The target is a HicB-like antitoxin domain-containing protein from Desulfobacteria.

Target sequence: MQRNADDYAALPYRVEITAIAQEEGGGYLARLPQFGRLGILGDGETPEEALRELEAAKRERFAEYLAEERAIPEPET

Starting minibinder sequence: MSRPERVLDQWRAMLDAGRSAEEILEFAEDNSDVIDAASLRELAERGVLSDAARNWIKVRLRILARKARRAQ

Predicted starting complex, target first:
Amino acid sequence: MQRNADDYAALPYRVEITAIAQEEGGGYLARLPQFGRLGILGDGETPEEALRELEAAKRERFAEYLAEERAIPEPET
Amino acid sequence: MSRPERVLDQWRAMLDAGRSAEEILEFAEDNSDVIDAASLRELAERGVLSDAARNWIKVRLRILARKARRAQ
């Protein structure tokens, strides 16, 4: 059985949420550090919004991996 | 020459030299106090970008828009 983008998005990748400095616009930035600092991220006015944006970015990015036939790394332990 | 002028000159040079999107985005993140929305839109217009690069630019542009709204 092959995983699709939603299946990968459900895997327990570690998530980091950081506050964006007020002078930089404020709000929150969520990212998956395993994919690099520029890899998969979302932002929002609240941590909840940032996580929702991150979920959308995960699905888009994993769909790109699958379309390019690139392997998606498993969550690191 | 001032730091902002040096950063923008280097930005232009990287774009003109055809540096990888990842290199250009790391430079932009390291110099985010200077690299503005117009500069990021210029990058988006220059060629084929990976979805990762497009996502990063989208997020950065949204942060800059929030900053501009809060400055009003």

All structures here are computer models, and every effect on binding is predicted from them rather than measured.

## Round 1: Arg66→Tyr

Arg66→Tyr is predicted to make the binder far looser than the starting design. In the binder's fourth helix, Arg66 forms salt bridges with target Asp43 and Glu45 and hydrogen-bonds to the backbone of target Gly26. The variant has no reliable placement, plausibly because tyrosine cannot complement this acidic patch. The starting design remains the parent sequence, the best so far.

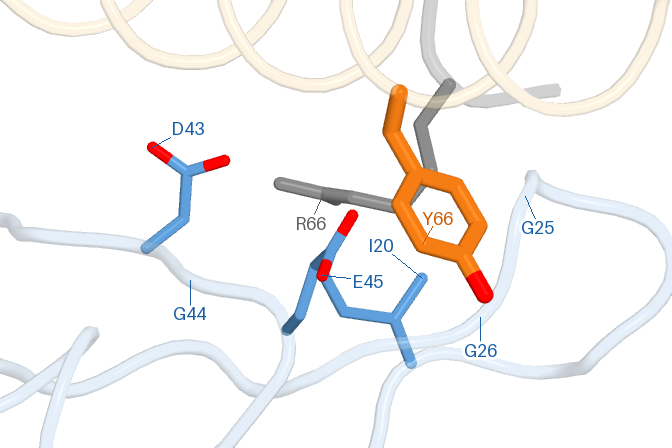
Arg66→Tyr, with the old side chain gray, the new one orange, and target residues, including Asp43 and Glu45, blue. The close-ups each come from a single predicted structure, whose polar contacts are dashed; the description keeps to bonds found in a majority of the models.

## Round 2: Asn55→Ser and Arg66→Glu

The expected effect of Asn55→Ser with Arg66→Glu on affinity is severely detrimental. Binder Asn55, also in helix 4, normally hydrogen-bonds to the backbone of target Leu41. Serine may fall short of it, and Glu66 would face acidic residues, but the modelled complex is too uncertain to confirm either idea.

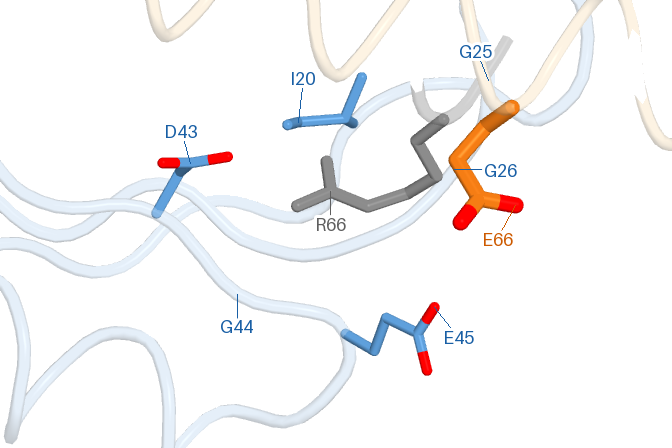
Arg66→Glu beside target Gly26, Asp43 and Glu45.

## Round 3: Asp51→Ser

For Asp51→Ser, the computed binding outlook is positive. Early in helix 4, Asp51 holds a negative charge close to target Glu64. Serine instead hydrogen-bonds to that glutamate through side chain and backbone, so the gain probably comes from exchanging repulsion for attraction. Binder Arg54 and Lys58 also gain salt bridges to target Glu60 and Glu53, respectively. This variant becomes the parent sequence.

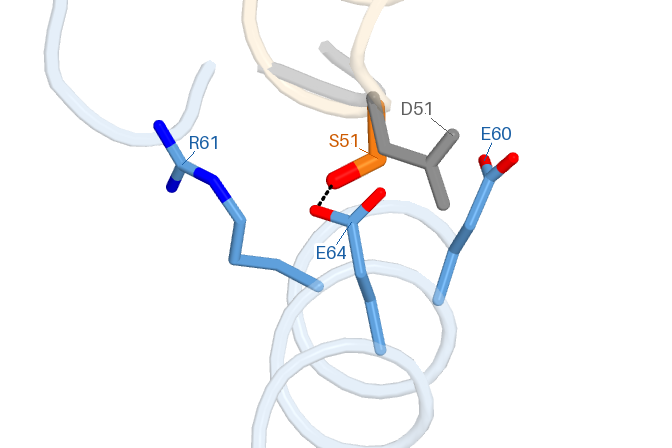
Asp51→Ser with target Glu60, Arg61 and Glu64.

## Round 4: Arg66→Gln

What Arg66→Gln does to predicted binding is reduce it sharply. The parent's Arg66 lies against target Gly25 and pairs with target Asp43, whereas the variant finds no convincing binding position. Glutamine is polar but neutral, which suggests that hydrogen-bonding ability cannot replace arginine's charge and reach.

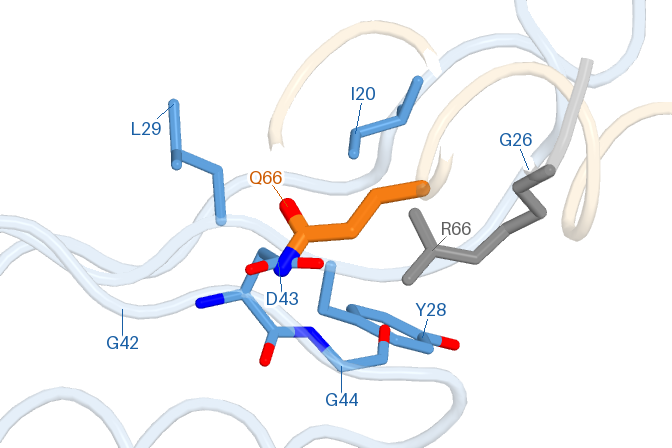
Arg66→Gln, overlaid on the earlier design's pose, near target Ile20, Gly26 and Asp43.

## Round 5: Glu26→Asp and Arg70→Tyr

In silico, affinity declines with Glu26→Asp and Arg70→Tyr. In helix 2, position 26 trades contact with target Leu38 for a salt bridge to target Arg37, which binder Asp30 loses. In helix 4, Tyr70 only grazes target Gln22 and Gly25, giving up arginine's hydrogen bond to the Gly25 backbone and its salt bridge to target Glu45. Either substitution could be responsible.

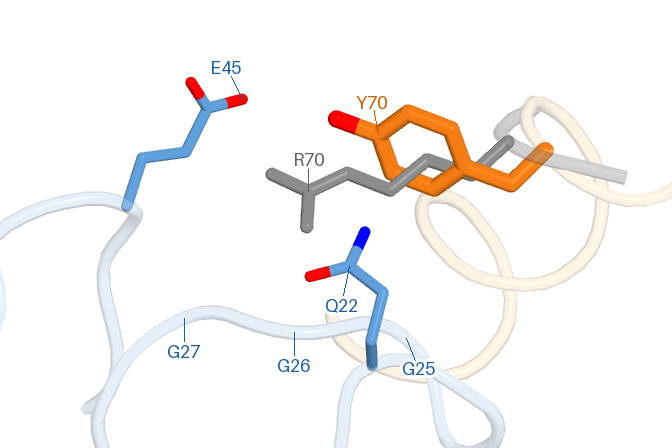
Arg70→Tyr near target Gln22, Gly25 and Glu45.

## Round 6: Val48→Asp

Val48→Asp is predicted to make the binder neither tighter nor looser. Neither side chain at this loop position keeps contact with the target, which may explain the tolerance, although binder Asn55 stops packing against target Leu41. The parent sequence stays unchanged.

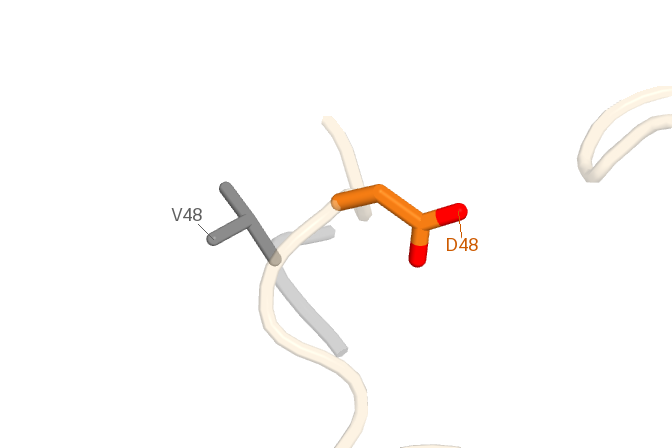
Val48→Asp, with the old binder overlaid on the new pose and no target residue close enough to draw.

## Round 7: Arg66→Leu

The modelled effect of Arg66→Leu on affinity is strongly detrimental. Leucine offers a hydrophobic surface but cannot form arginine's salt bridge to target Asp43, and no dependable complex emerges. Nonpolar packing alone appears insufficient here.

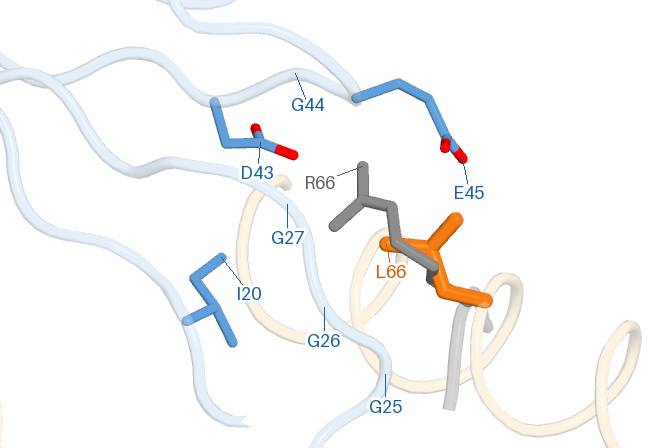
Arg66→Leu with target Gly25, Asp43 and Glu45.

## Round 8: Trp11→Leu

Trp11→Leu has a strongly positive predicted binding outlook. Neither residue at this helix 1 position makes lasting contact with the target. Elsewhere, binder Glu26 replaces Glu29 as a salt-bridge partner of target Arg37, binder Arg66 gains packing against target Glu45, and binder Glu26 and Trp56 leave target Leu38. The smaller side chain may let the helices settle differently, but the contacts do not explain so large a gain. The substitution joins the parent sequence.

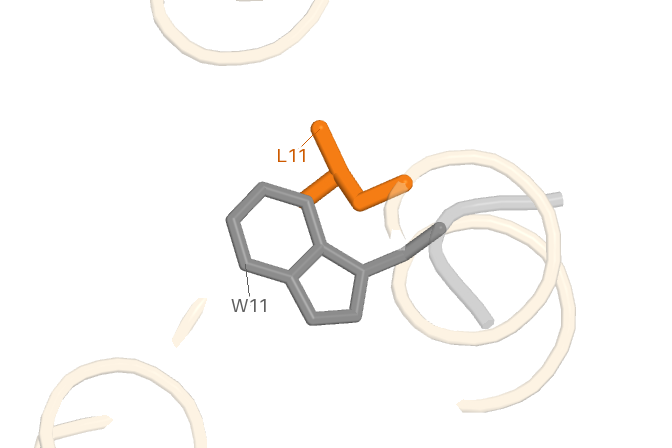
Trp11→Leu, with the old binder overlaid on the new pose and no target residue within drawing range.

## Round 9: Leu25→Ala

Leu25→Ala greatly reduces computed binding. Alanine still touches target Leu38, as leucine does, but its helix 2 neighbours suffer: Glu26 and Asp30 lose their salt bridges to target Arg37, and Glu29 leaves target Leu38. Leucine's bulk may hold this helix in position for those interactions.

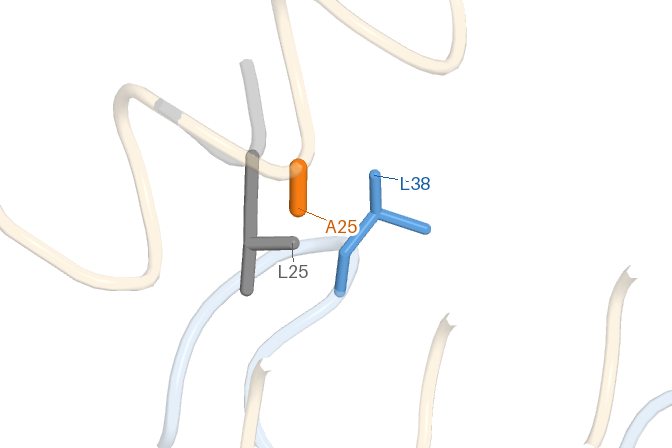
Leu25→Ala against target Leu38.

## Round 10: Arg54→Ala and Arg62→Glu

With Arg54→Ala and Arg62→Glu, both in helix 4, modelled affinity falls below that of the parent sequence. Ala54 forfeits the salt bridge to target Glu60. Arg62 pairs with target Asp43 and Glu49, whereas Glu62 puts negative charge beside target Asp43 and Glu53. Both substitutions plausibly erode charge complementarity, though their shares cannot be separated.

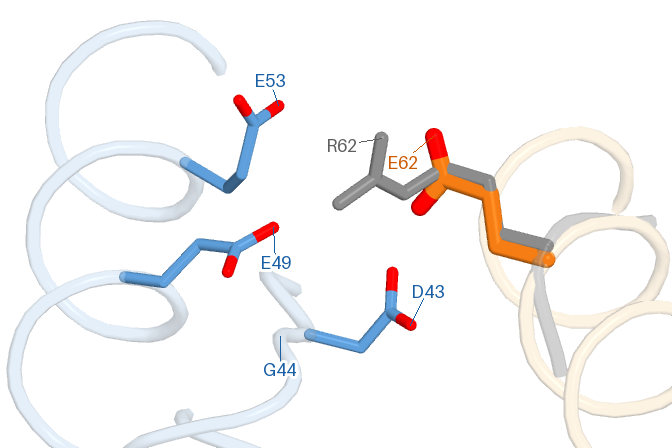
Arg62→Glu among target Asp43, Glu49 and Glu53.

## Round 11: Asn55→Phe

Asn55→Phe is expected to give a looser binder. The ring rests against target Ala57 and Glu60 but cannot supply asparagine's hydrogen bond to the backbone of target Leu41. Binder Ser51 also loses its backbone hydrogen bond to target Glu64. The new contacts apparently fail to repay these losses.

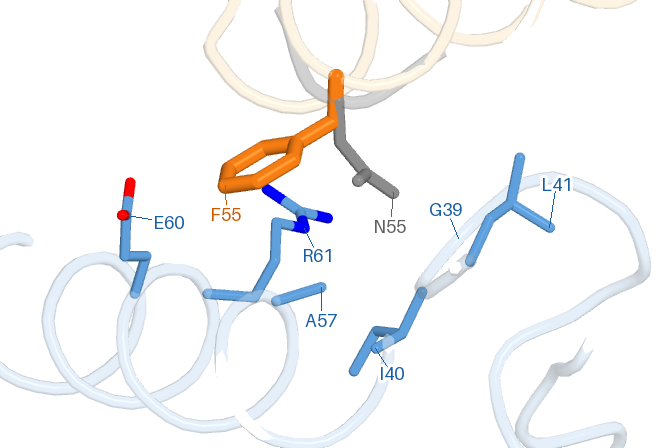
Asn55→Phe with target Leu41, Ala57 and Glu60.

## Round 12: Arg66→Tyr

On the current parent sequence, the predicted effect of Arg66→Tyr is again severely detrimental. The binder shifts, and Tyr66 lies along target Gln22 to Gly25 instead of pairing with target Asp43. Binder Lys58 takes up that aspartate, but binder Asn55 lets go of target Leu41. Fresh contacts in a displaced arrangement need not compensate for the original ones.

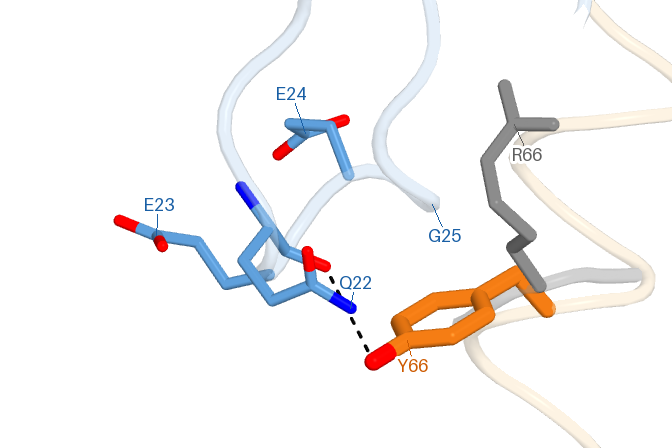
Arg66→Tyr, with the old binder overlaid on the new pose, beside target Gln22 to Gly25.

## Round 13: Leu25→Trp

The computed binding outlook for Leu25→Trp is negative. Despite its size, tryptophan only brushes target Leu38, against which leucine packs. Together with the alanine result, this suggests that the site rewards a medium-sized side chain of matching shape.

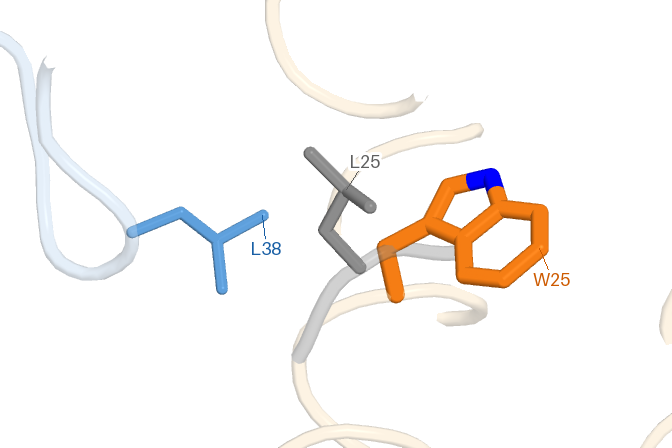
Leu25→Trp beside target Leu38.

## Round 14: Ser50→Tyr

What Ser50→Tyr does to modelled binding is reduce it. In the loop before helix 4, serine makes glancing contact with target Glu64, and tyrosine does the same with target Glu68. These marginal contacts leave the decline unexplained.

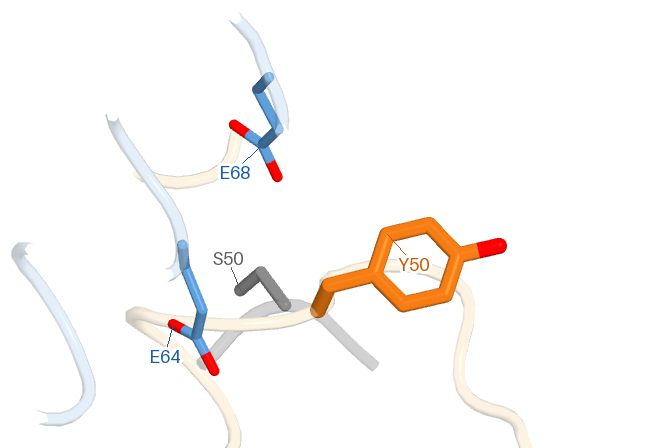
Ser50→Tyr near target Glu64 and Glu68.

## Round 15: Glu29→Ala and Asn55→Gln

In silico, Glu29→Ala with Asn55→Gln lowers affinity. Ala29 still meets target Leu38, and Gln55 keeps the hydrogen bond to the backbone of target Leu41, though its packing moves to target Ala57. Binder Ala52 and Val59 lose contact with target Arg61 and Leu41, respectively. The longer amide may disturb the fit, but removing Glu29 could also contribute.

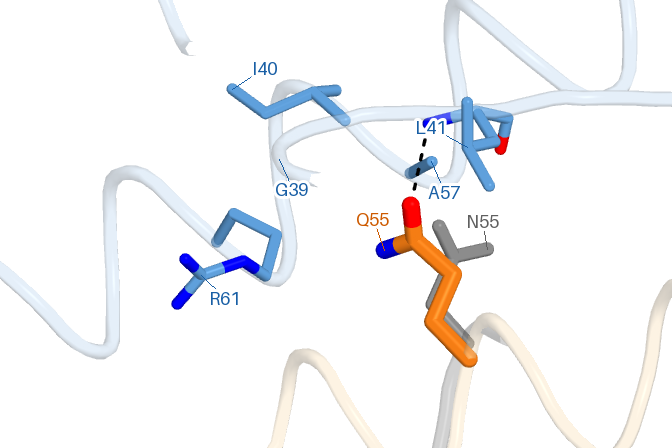
Asn55→Gln with target Leu41, Ala57 and Arg61.

## Round 16: Asp30→Asn and Ser51→Glu

Asp30→Asn with Ser51→Glu is predicted to leave binding about as tight as before. Asn30 exchanges a salt bridge to target Arg37 for a hydrogen bond. Glu51 brings negative charge near target Glu60, yet keeps its backbone hydrogen bond to target Glu64 and adds packing against target Arg61. Unlike the original aspartate, glutamate may be long and flexible enough to ease the repulsion. Neither substitution is kept.

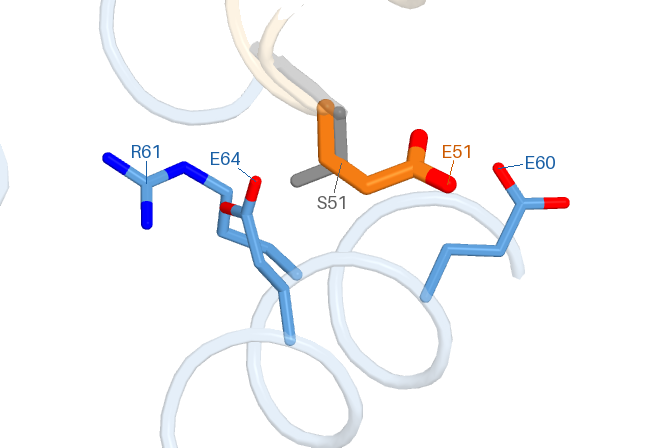
Ser51→Glu with target Glu60, Arg61 and Glu64.

## Round 17: Val48→Asp and Lys58→Arg

The expected effect of Val48→Asp with Lys58→Arg on affinity is beneficial. Asp48 still has no stable target contact, and Arg58 preserves lysine's salt bridge to target Glu53, while binder Asn55 and Val59 lose packing against target Leu41. Val48→Asp alone is neutral in round 6, which points to Arg58, perhaps through better pairing geometry. That test uses an earlier parent sequence, however, so the attribution is tentative. Both substitutions are kept.

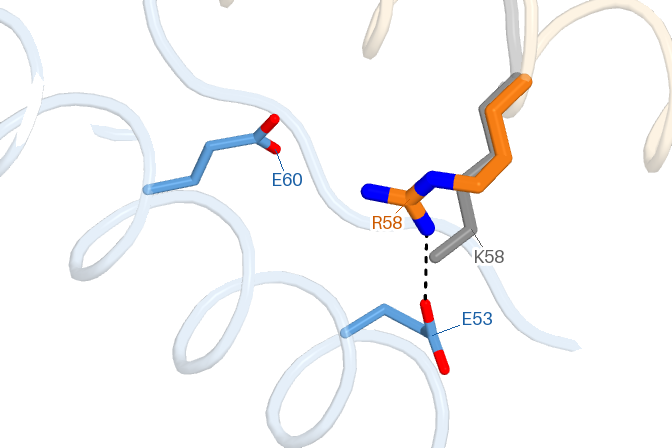
Lys58→Arg near target Glu53 and Glu60.

## What the target wants

The best design carries Trp11→Leu, Val48→Asp, Asp51→Ser and Lys58→Arg. Its interface is modelled with confidence, and it is predicted to bind far better than the starting design.

Final sequence: MSRPERVLDQLRAMLDAGRSAEEILEFAEDNSDVIDAASLRELAERGDLSSAARNWIRVRLRILARKARRAQ

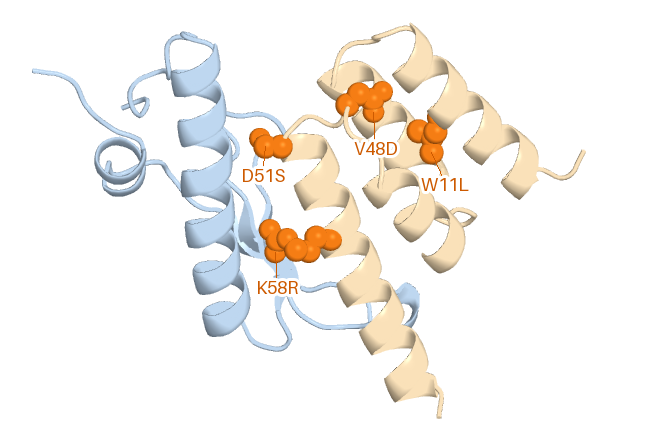
The final complex, with the target pale blue, the binder pale orange and the side chains that differ from the start as orange spheres.

The predictions favor a positively charged helix 4 laid along the target's acidic surface. Binder Arg54 pairs with target Glu60, Arg58 with target Glu53, Arg62 with target Asp43 and Glu49, Arg66 with target Asp43, and Arg69 with target Glu45. Binder Arg70 hydrogen-bonds to target Gln22 and Gly25. The case for arginine is strongest at position 66, where every variant fares far worse.

On the same helix, the models favor compact polar residues: serine at 51 for target Glu64, and asparagine at 55 for the backbone of target Leu41. On helix 2, they favor leucine at 25 against target Leu38, with acidic or hydrogen-bonding residues at 26 and 30 for target Arg37. Away from the interface, leucine is preferred to tryptophan at binder position 11.

The predictions argue against stripping arginines from helix 4, placing aspartate at 51, introducing aromatic rings at 50 or 55, and making residue 25 much smaller or larger than leucine.